# Designing a minibinder against a bacterial kinase

This site on a bacterial kinase posed a problem of mixed chemistry. Its largely helical surface set aromatic and aliphatic side chains among charged ones, so a binder had to cover greasy patches without stranding the charges beside them. All the structures and binding outcomes that follow were predicted by computer, and none was measured.

The target sequence was: MTTPRLYLVCGLPGAGKTTRSRAIAARDTRAIRLCTDDWLEALGISLVDYPPRFRFEPHLLQHAEQLLRAGVSVIAEFATWSRSERDAIRAVARRSGAAVELHFVDAATDVLARRIRERGGPHAEVLERDILLKLGHRFERPTADEAATYDRYLGPQDSQSE

The starting binder, 76 residues long, was: MKSRVELLEDMLDSVRDADHYKDANAKLYYDEERDRFWYWLAPKGAEPFAPGAMSGPFTYEEMLAVLERELEEAKQ

Folding the sequences together gives this model.
């Protein structure tokens, strides 16, 4: 009879979304973690091949909605870079009778850049860094106004204290 | 919420920058390895994240032409 909860976890690649998702699961042992990347890997689909990911994501969100309507809490580890994407997922949770909280995980740009550099050689490092700077620019970080639309918000500093 | 025209204009800018675009109602994906684009635009009246498949692959010139045609149609 407890109100189900959607835990939406967002952040750039390498920011620590999985670590945060596991911490949430440890505290709410009845929540079901749905991670897009886990499903793609299990199906042998490359994590960088976006068209099959795009085809799959709506079905995973529909599954989350079914769980929430059944009273089961969900940890959603989806790639939600835009405000409009997060708003749409929040709307699904609300219409399913669920409370919703946002966990924003972030890493300093130098940490992300170092991880890219460690992947490859000089050309790969330069190109990966440029892509990360573009992606970091395109990622719409939650603002205070967005955070206020959730029942609970944990930003990068808050999530580290959990 | 961005209009259909605004989404298409944003996607065209992203094509010119060889970059991704992600919105609940519009997606542009740039496959850097193959230098090819894929896109998806929500049908009018569809809910966000409606099931579907991205259209592609397109070259740079093809992607611009497709999106410019979509933009003209949306302005009517």
């Amino acid at each position: 009879m407890t109100t189900p909860r959607l835990y939406l976890v967002c952040g750039l690649p390498g920011a620590g979304k999985t670590t945060r998702s596991r911490a949430i699961a440890a505290r709410d042992t009845r929540a079901i973690r749905l991670c897009t990347d886990d499903w793609l890997e299990a199906l042998g689909i490359s994590l960088v091949d976006y068209p099959p990911r795009f085809r799959f994501e709506p079905h995973l969100l529909q599954h989350a909605e079914q769980l929430l309507r059944a009273g089961v809490s969900v940890i959603a580890e989806f790639a939600t870079w835009s405000r409009s994407e997060r708003d749409a997922i929040r709307a699904v949770a609300r219409r399913s009778g669920a409370a919703v909280e946002l966990h924003f995980v972030d890493a300093a740009t130098d940490v992300l850049a170092r991880r890219i550099r460690e992947r490859g050689g000089p050309h790969a490092e330069v190109l990966e860094r440029d892509i990360l700077l573009k992606l970091g620019h395109r990622f719409e970080r939650p603002t205070a106004d967005e955070a206020a639309t959730y029942d609970r918000y944990l930003g990068p500093q808050d999530s580290q204290s959990e | 919420m961005k209009s259909r025209v605004e989404l298409l204009e944003d996607m065209l800018d992203s094509v010119r920058d060889a970059d991704h675009y992600k919105d609940a109602n519009a997606k542009l994906y740039y496959d850097e390895e193959r230098d090819r684009f894929w896109y998806w635009l929500a049908p009018k009246g569809a809910e966000p994240f409606a099931p579907g498949a991205m259209s592609g692959p397109f070259t740079y010139e093809e992607m611009l032409a497709v999106l410019e045609r979509e933009l003209e149609e949306a302005k009517q």

The binder met the site mainly with its strands and loops. In each round, a script made one or more replacements in the best design so far, called the parent, and the variant was compared with that parent.

1. The first round made Met1Ser + Glu32Ile + Ala53Glu + Met54Tyr. Met1 and Glu32 had no stable contacts, Ala53 grazed target Phe54 and Arg55, and Met54 lay against target Tyr50, Pro51 and Phe54. The variant ranked lower. Ile32 reached target Arg129 and Glu53 paired with target Arg55, but Tyr54 gave up the Tyr50 contact. Perhaps the rigid ring fitted less well than flexible methionine, though no single replacement could be blamed.

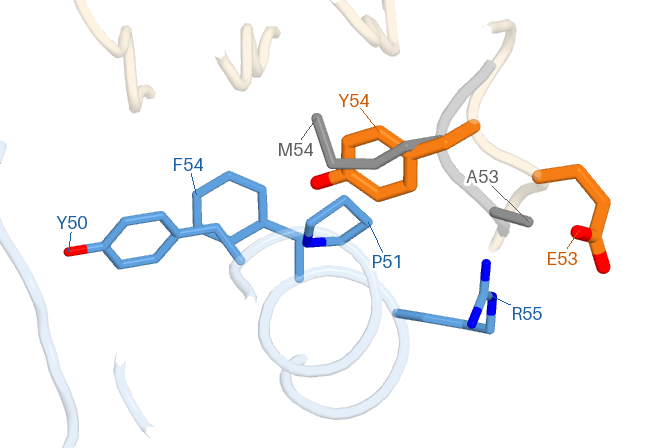
Met54Tyr and Ala53Glu by target Tyr50, Pro51, Phe54 and Arg55, with old side chains in gray, new ones in orange and target residues in blue. Throughout, dashed lines are the polar contacts of just the one model drawn; the text goes by what most predictions agree on, which may be fewer bonds.

2. Asp17Ile + Glu47Arg changed two acids, which formed salt bridges with target Arg138 and Arg95, respectively. The result was expected to be a much weaker binder, and no reliable complex was predicted. Removing both ion pairs, while pointing an arginine toward another arginine, probably cost too much.

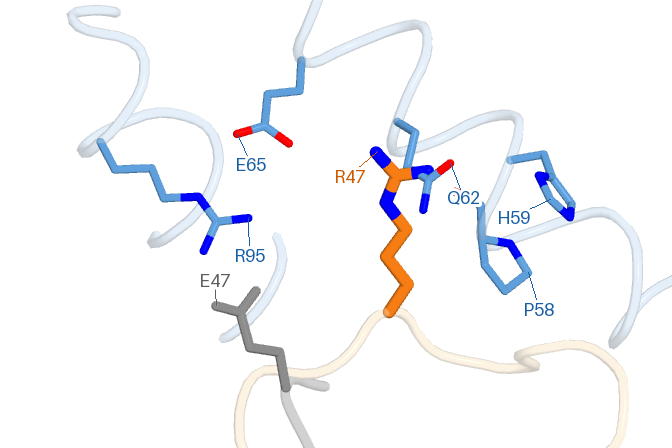
Glu47Arg, laid onto the parent's pose, near target Gln62, Glu65 and Arg95.

3. Lys27Leu altered a strand residue that leaned on target Phe54 and formed a salt bridge with target Glu85. The modelled interface deteriorated sharply. Leucine kept the Phe54 contact but could not pair with the acid, and binder Ala24 lost its hold on target Ser84. Lysine apparently did two jobs, packing with its carbon chain and pairing with its charged tip.

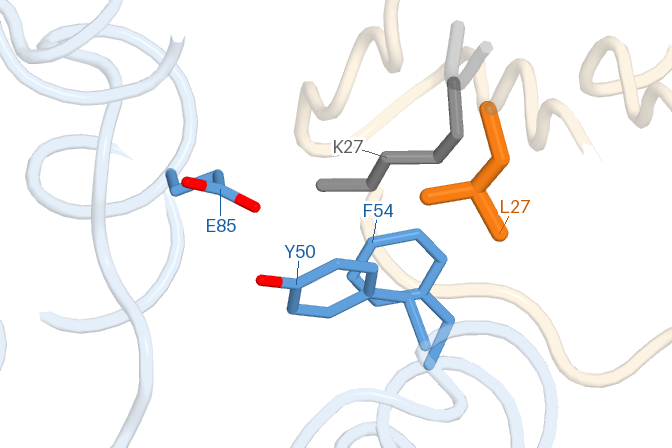
Lys27Leu beside target Tyr50, Phe54 and Glu85.

4. Ser14Glu fell in the first helix, where serine only brushed target Arg138. This variant came out far behind in the prediction, with no trustworthy placement on the target. An acid near an arginine can look attractive, but binder Asp17 and Asp19 already served that charge. A third, longer acid may have crowded or repelled them.

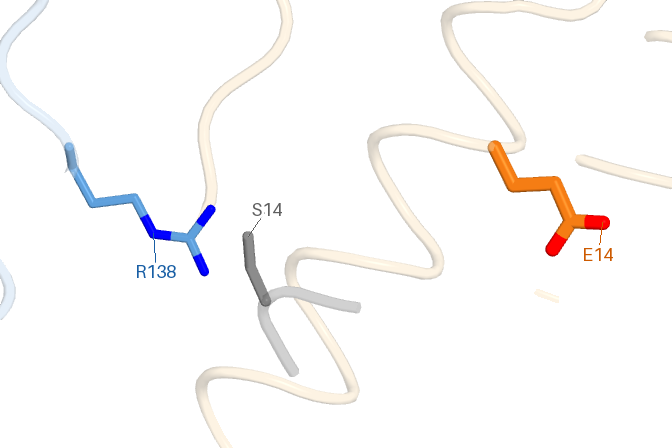
Ser14Glu, laid onto the parent's pose, near target Arg138.

5. Next came Ser14Ala + His20Phe + Glu32Asp + Phe49Leu. Ser14 grazed target Arg138, His20 grazed target Leu135 and Arg138, and Glu32 had no lasting partner. Phe49 sat among target Leu61, Glu85, Ala88 and Ile89. The design ranked higher and became the parent. Phe20 packed against target Trp81, Leu135 and Arg138, while Leu49 kept the three nonpolar neighbours and Ala14 and Asp32 changed little. The added hydrophobic contact at 20 was a plausible cause, but was not tested alone.

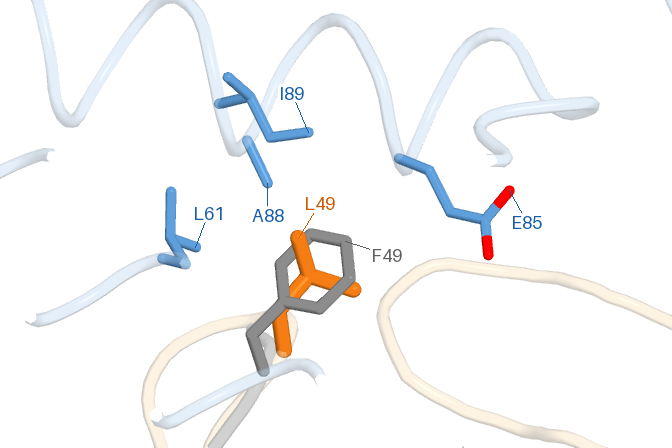
Phe49Leu among target Leu61, Glu85, Ala88 and Ile89.

6. Lys22Phe changed a first-strand residue that rested on target Tyr50 and Trp81. The variant was expected to be a stronger binder, and it was carried forward. Phenylalanine kept both contacts, added target Leu135 and made a backbone hydrogen bond to target Ser82, while binder Phe20 traded target Trp81 and Arg138 for Ile131. A ring presumably suited these greasy surroundings better than a charge that is costly to strip of water.

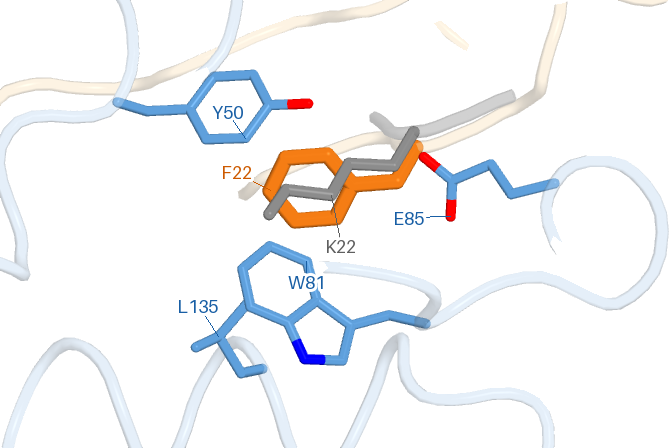
Lys22Phe with target Tyr50, Trp81, Glu85 and Leu135.

7. This round combined Ala18Val + Asp23Glu + Lys27Glu + Leu49His. Ala18 made a backbone hydrogen bond to target Lys134, and Asp23 bonded to target Ser84. Lys27 touched target Tyr50 and Phe54 and paired with Glu85, while Leu49 filled the patch around target Leu61. The design ranked far lower, and its binding geometry was uncertain. Likely liabilities were an acid facing target Glu85 and a polar histidine in a greasy patch.

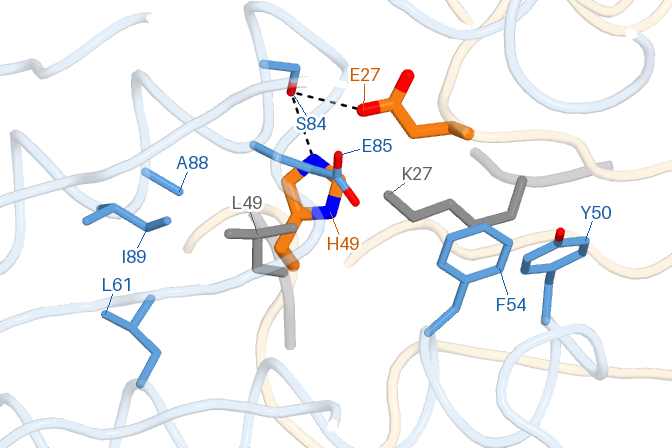
Leu49His and Lys27Glu near target Phe54, Leu61, Glu85 and Ile89.

8. In Asp23Leu + Tyr30Arg, the aspartate had been hydrogen-bonded to target Ser84, and the tyrosine had lightly touched target Lys134. The modelled interface deteriorated. Leu23 merely skimmed its polar neighbours, and Arg30 put a positive charge close to that lysine. Either the lost bond or the repulsion could have accounted for the decline.

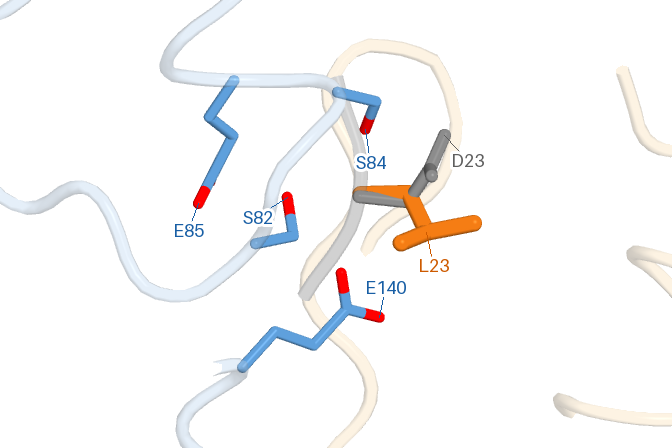
Asp23Leu near target Ser82, Ser84, Glu85 and Glu140.

9. Asp19Glu + Arg69Ala involved a loop acid, which packed and paired with target Arg138, and a second-helix residue with no steady target contact. The pair came out ahead in the prediction, giving a new parent. Glu19 kept the salt bridge, packed on target Lys134 and His137, and hydrogen-bonded to the histidine. Binder Phe20 gained a backbone-to-backbone bond with target Lys134, and Asp17 paired with target Arg138. One extra methylene probably supplied useful reach, although Ala69, still without contacts, may have contributed indirectly.

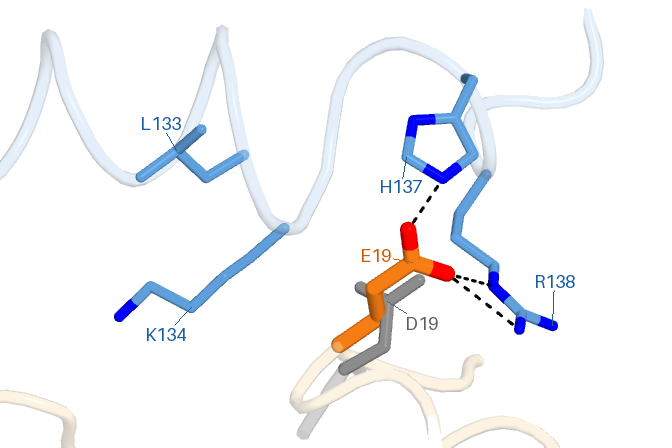
Asp19Glu beside target Leu133, Lys134, His137 and Arg138.

10. The replacements here were Glu19Gln + Tyr30Glu + Glu47Ser + Leu49Ile. Glu19 and Glu47 paired with target Arg138 and Arg95, Tyr30 now packed and backbone-bonded to target Lys134, and Leu49 occupied the target's Leu61 patch. A much weaker binder was expected, and no dependable pose emerged. Neutralizing two paired acids offered the simplest explanation, though the lost ring or isoleucine's different branching may also have mattered.

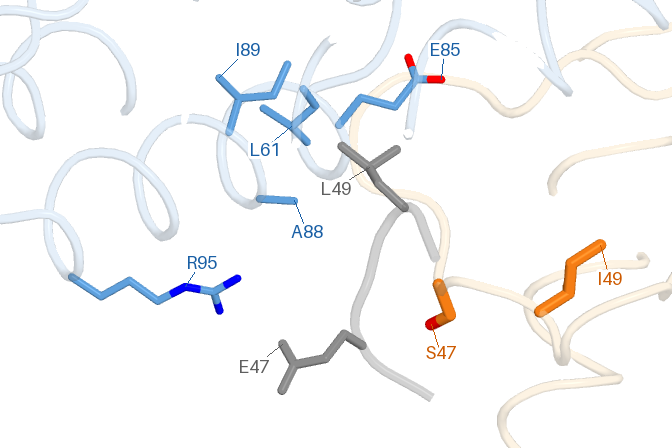
Leu49Ile and Glu47Ser, laid onto the parent's pose, near target Leu61, Ala88, Ile89 and Arg95.

11. Met63Gln lay in the second helix, where methionine made no persistent contact with the target. The variant ranked far lower and could not be placed with confidence. Interface contacts did not explain this. Methionine may have supported the binder's own core, where a polar amide would fit poorly.

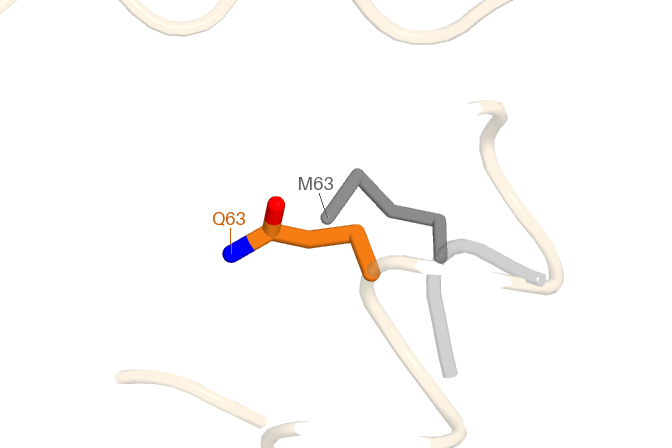
Met63Gln, laid onto the parent's pose, with no target residue close enough to be drawn.

12. Glu47Arg + Gly52Leu changed the partner of target Arg95 and a loop glycine that grazed target Phe54 and Arg55. In the prediction, this design fell well behind. Arg47 found target Glu65 but sat near the like charge of Arg95, and Leu52 packed on target Phe54. Across the interface, binder Asp17 lost its salt bridge. The new contacts apparently failed to offset the charge reversal, the loss of glycine's backbone freedom, or both.

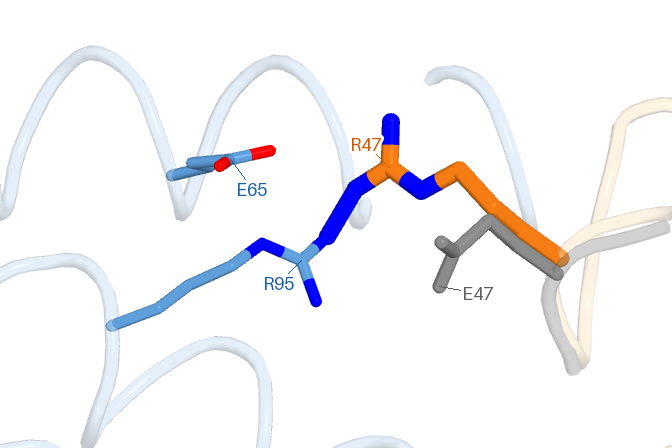
Glu47Arg between target Glu65 and Arg95.

13. Phe22Arg + Trp40Leu exchanged two aromatics, the first then resting on target Trp81, Leu135 and Arg138, the second on target Phe54. The modelled interface deteriorated greatly. Arg22 formed salt bridges with target Glu57 and Glu85 but left Leu135, while Leu40 lost steady contact. The backbone bonds from binder Phe20 and Tyr30 to target Lys134 also disappeared. New ion pairs seemed a poor trade for aromatic packing.

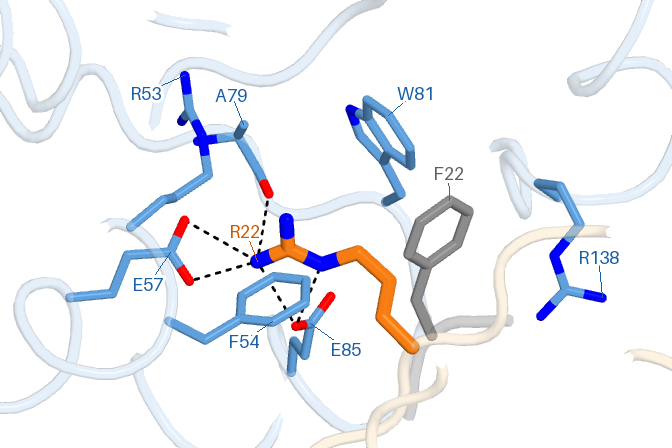
Phe22Arg with target Phe54, Glu57, Ala79, Trp81, Glu85 and Arg138.

14. This round made Glu19Leu + Phe20Met + Tyr29Arg + Leu49Gln. Glu19 and Phe20 held the target's stretch from Asp130 to Arg138, and Leu49 covered its Leu61 patch. Tyr29 packed on target Tyr50 and Pro51 and bonded to the Val48 backbone. The variant ranked much lower. It adopted a different pose, with Leu19 on target Trp39 and Ala42 and the other three lacking stable contacts. Too many anchors had probably gone at once.

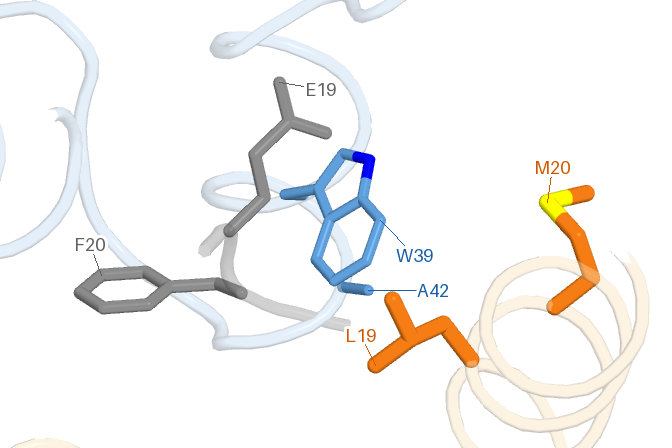
Glu19Leu and Phe20Met, with the old binder laid onto the variant's pose, near target Trp39 and Ala42.

15. Ala24Lys changed a loop residue that nestled against target Ser84 and bonded to it through the backbone. The variant was expected to bind much more weakly. Lysine kept both interactions and added target Ala88, so the local contacts gave no explanation. Farther away, binder Asp17, Glu19 and Phe20 each lost a contact, hinting that the longer side chain disturbed the overall seating.

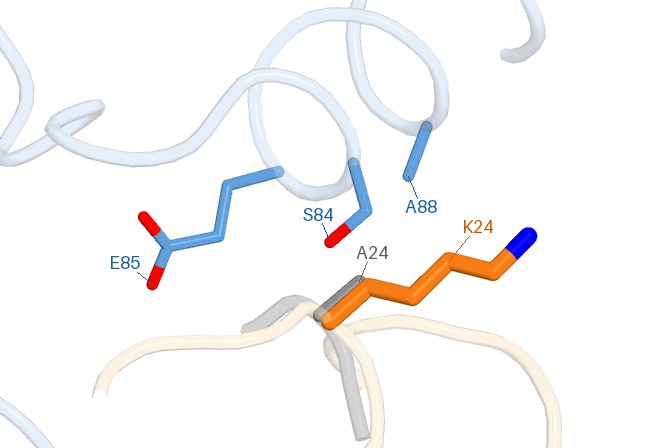
Ala24Lys beside target Ser84, Glu85 and Ala88.

16. Glu19Ala + Phe22Met acted on the acid that engaged target Lys134, His137 and Arg138, and on the ring against target Trp81, Leu135 and Arg138. The design came out far behind in the prediction. The pose shifted, neither new residue held a contact, and binder Phe20 let go of target Asp130 and Lys134. This suggested that the three positions gripped as a unit.

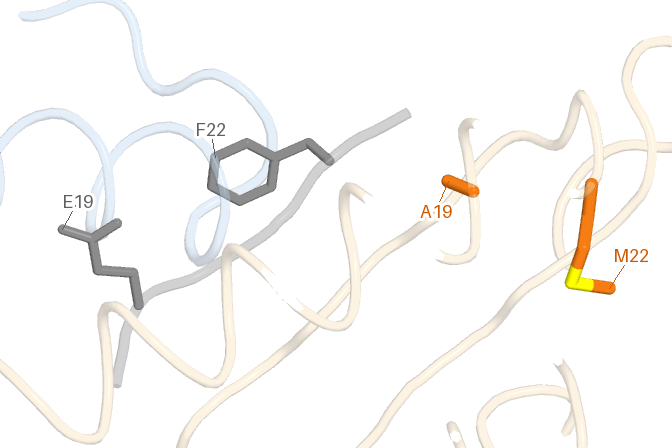
Phe22Met and Glu19Ala, with the old binder laid onto the variant's pose and no target residue close enough to be drawn.

17. Ala53Ile + Met54Ser returned to the loop where alanine grazed target Phe54 and Arg55 and methionine covered target Pro51 and Phe54. The variant ranked lower. Ile53 only brushed Arg55, and Ser54 kept Pro51 alone. Serine was probably too short and polar to cover the target's ring, though the isoleucine may have shared the blame.

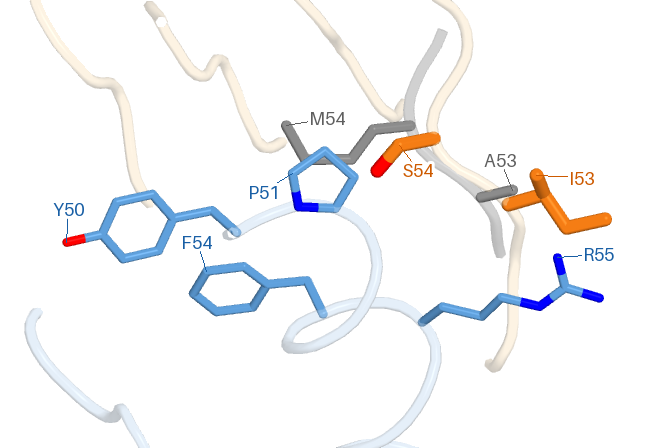
Met54Ser and Ala53Ile by target Tyr50, Pro51, Phe54 and Arg55.

The best design came from round 9 and carried Ser14Ala + Asp19Glu + His20Phe + Lys22Phe + Glu32Asp + Phe49Leu + Arg69Ala. It ranked far higher than the start, and its interface was predicted with confidence.

Its sequence was: MKSRVELLEDMLDAVRDAEFYFDANAKLYYDDERDRFWYWLAPKGAEPLAPGAMSGPFTYEEMLAVLEAELEEAKQ

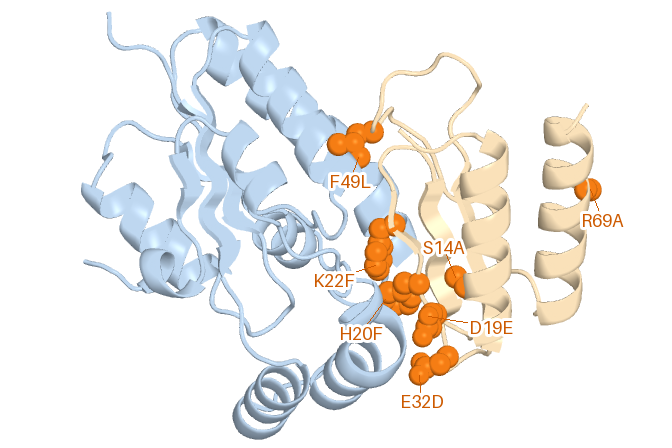
The final complex, with the target in pale blue, the binder in pale orange and side chains that differ from the start as orange spheres.

For this target, the predictions favored hydrophobic anchors bordered by matched charges. On the binder, that meant phenylalanines at 20 and 22 around target Leu135 and Trp81, and leucine at 49 against target Leu61, Ala88 and Ile89. Binder Tyr29, Trp38, Trp40 and Met54 covered the target's Tyr50, Pro51 and Phe54 patch.

The preferred charges were Asp17 and Glu19 facing target Arg138, Glu47 facing target Arg95, and Lys27 facing target Glu85. Binder Asp32 and Glu33 also paired with target Arg129 in the final model, while Asp23 and a small Ala24 held target Ser84.

The predictions disfavored an acid at binder position 14, lysine at 24 and glutamine at 63. Variants that removed paired charges, brought like charges together or made the hydrophobic anchors polar also ranked lower, even when they gained new contacts.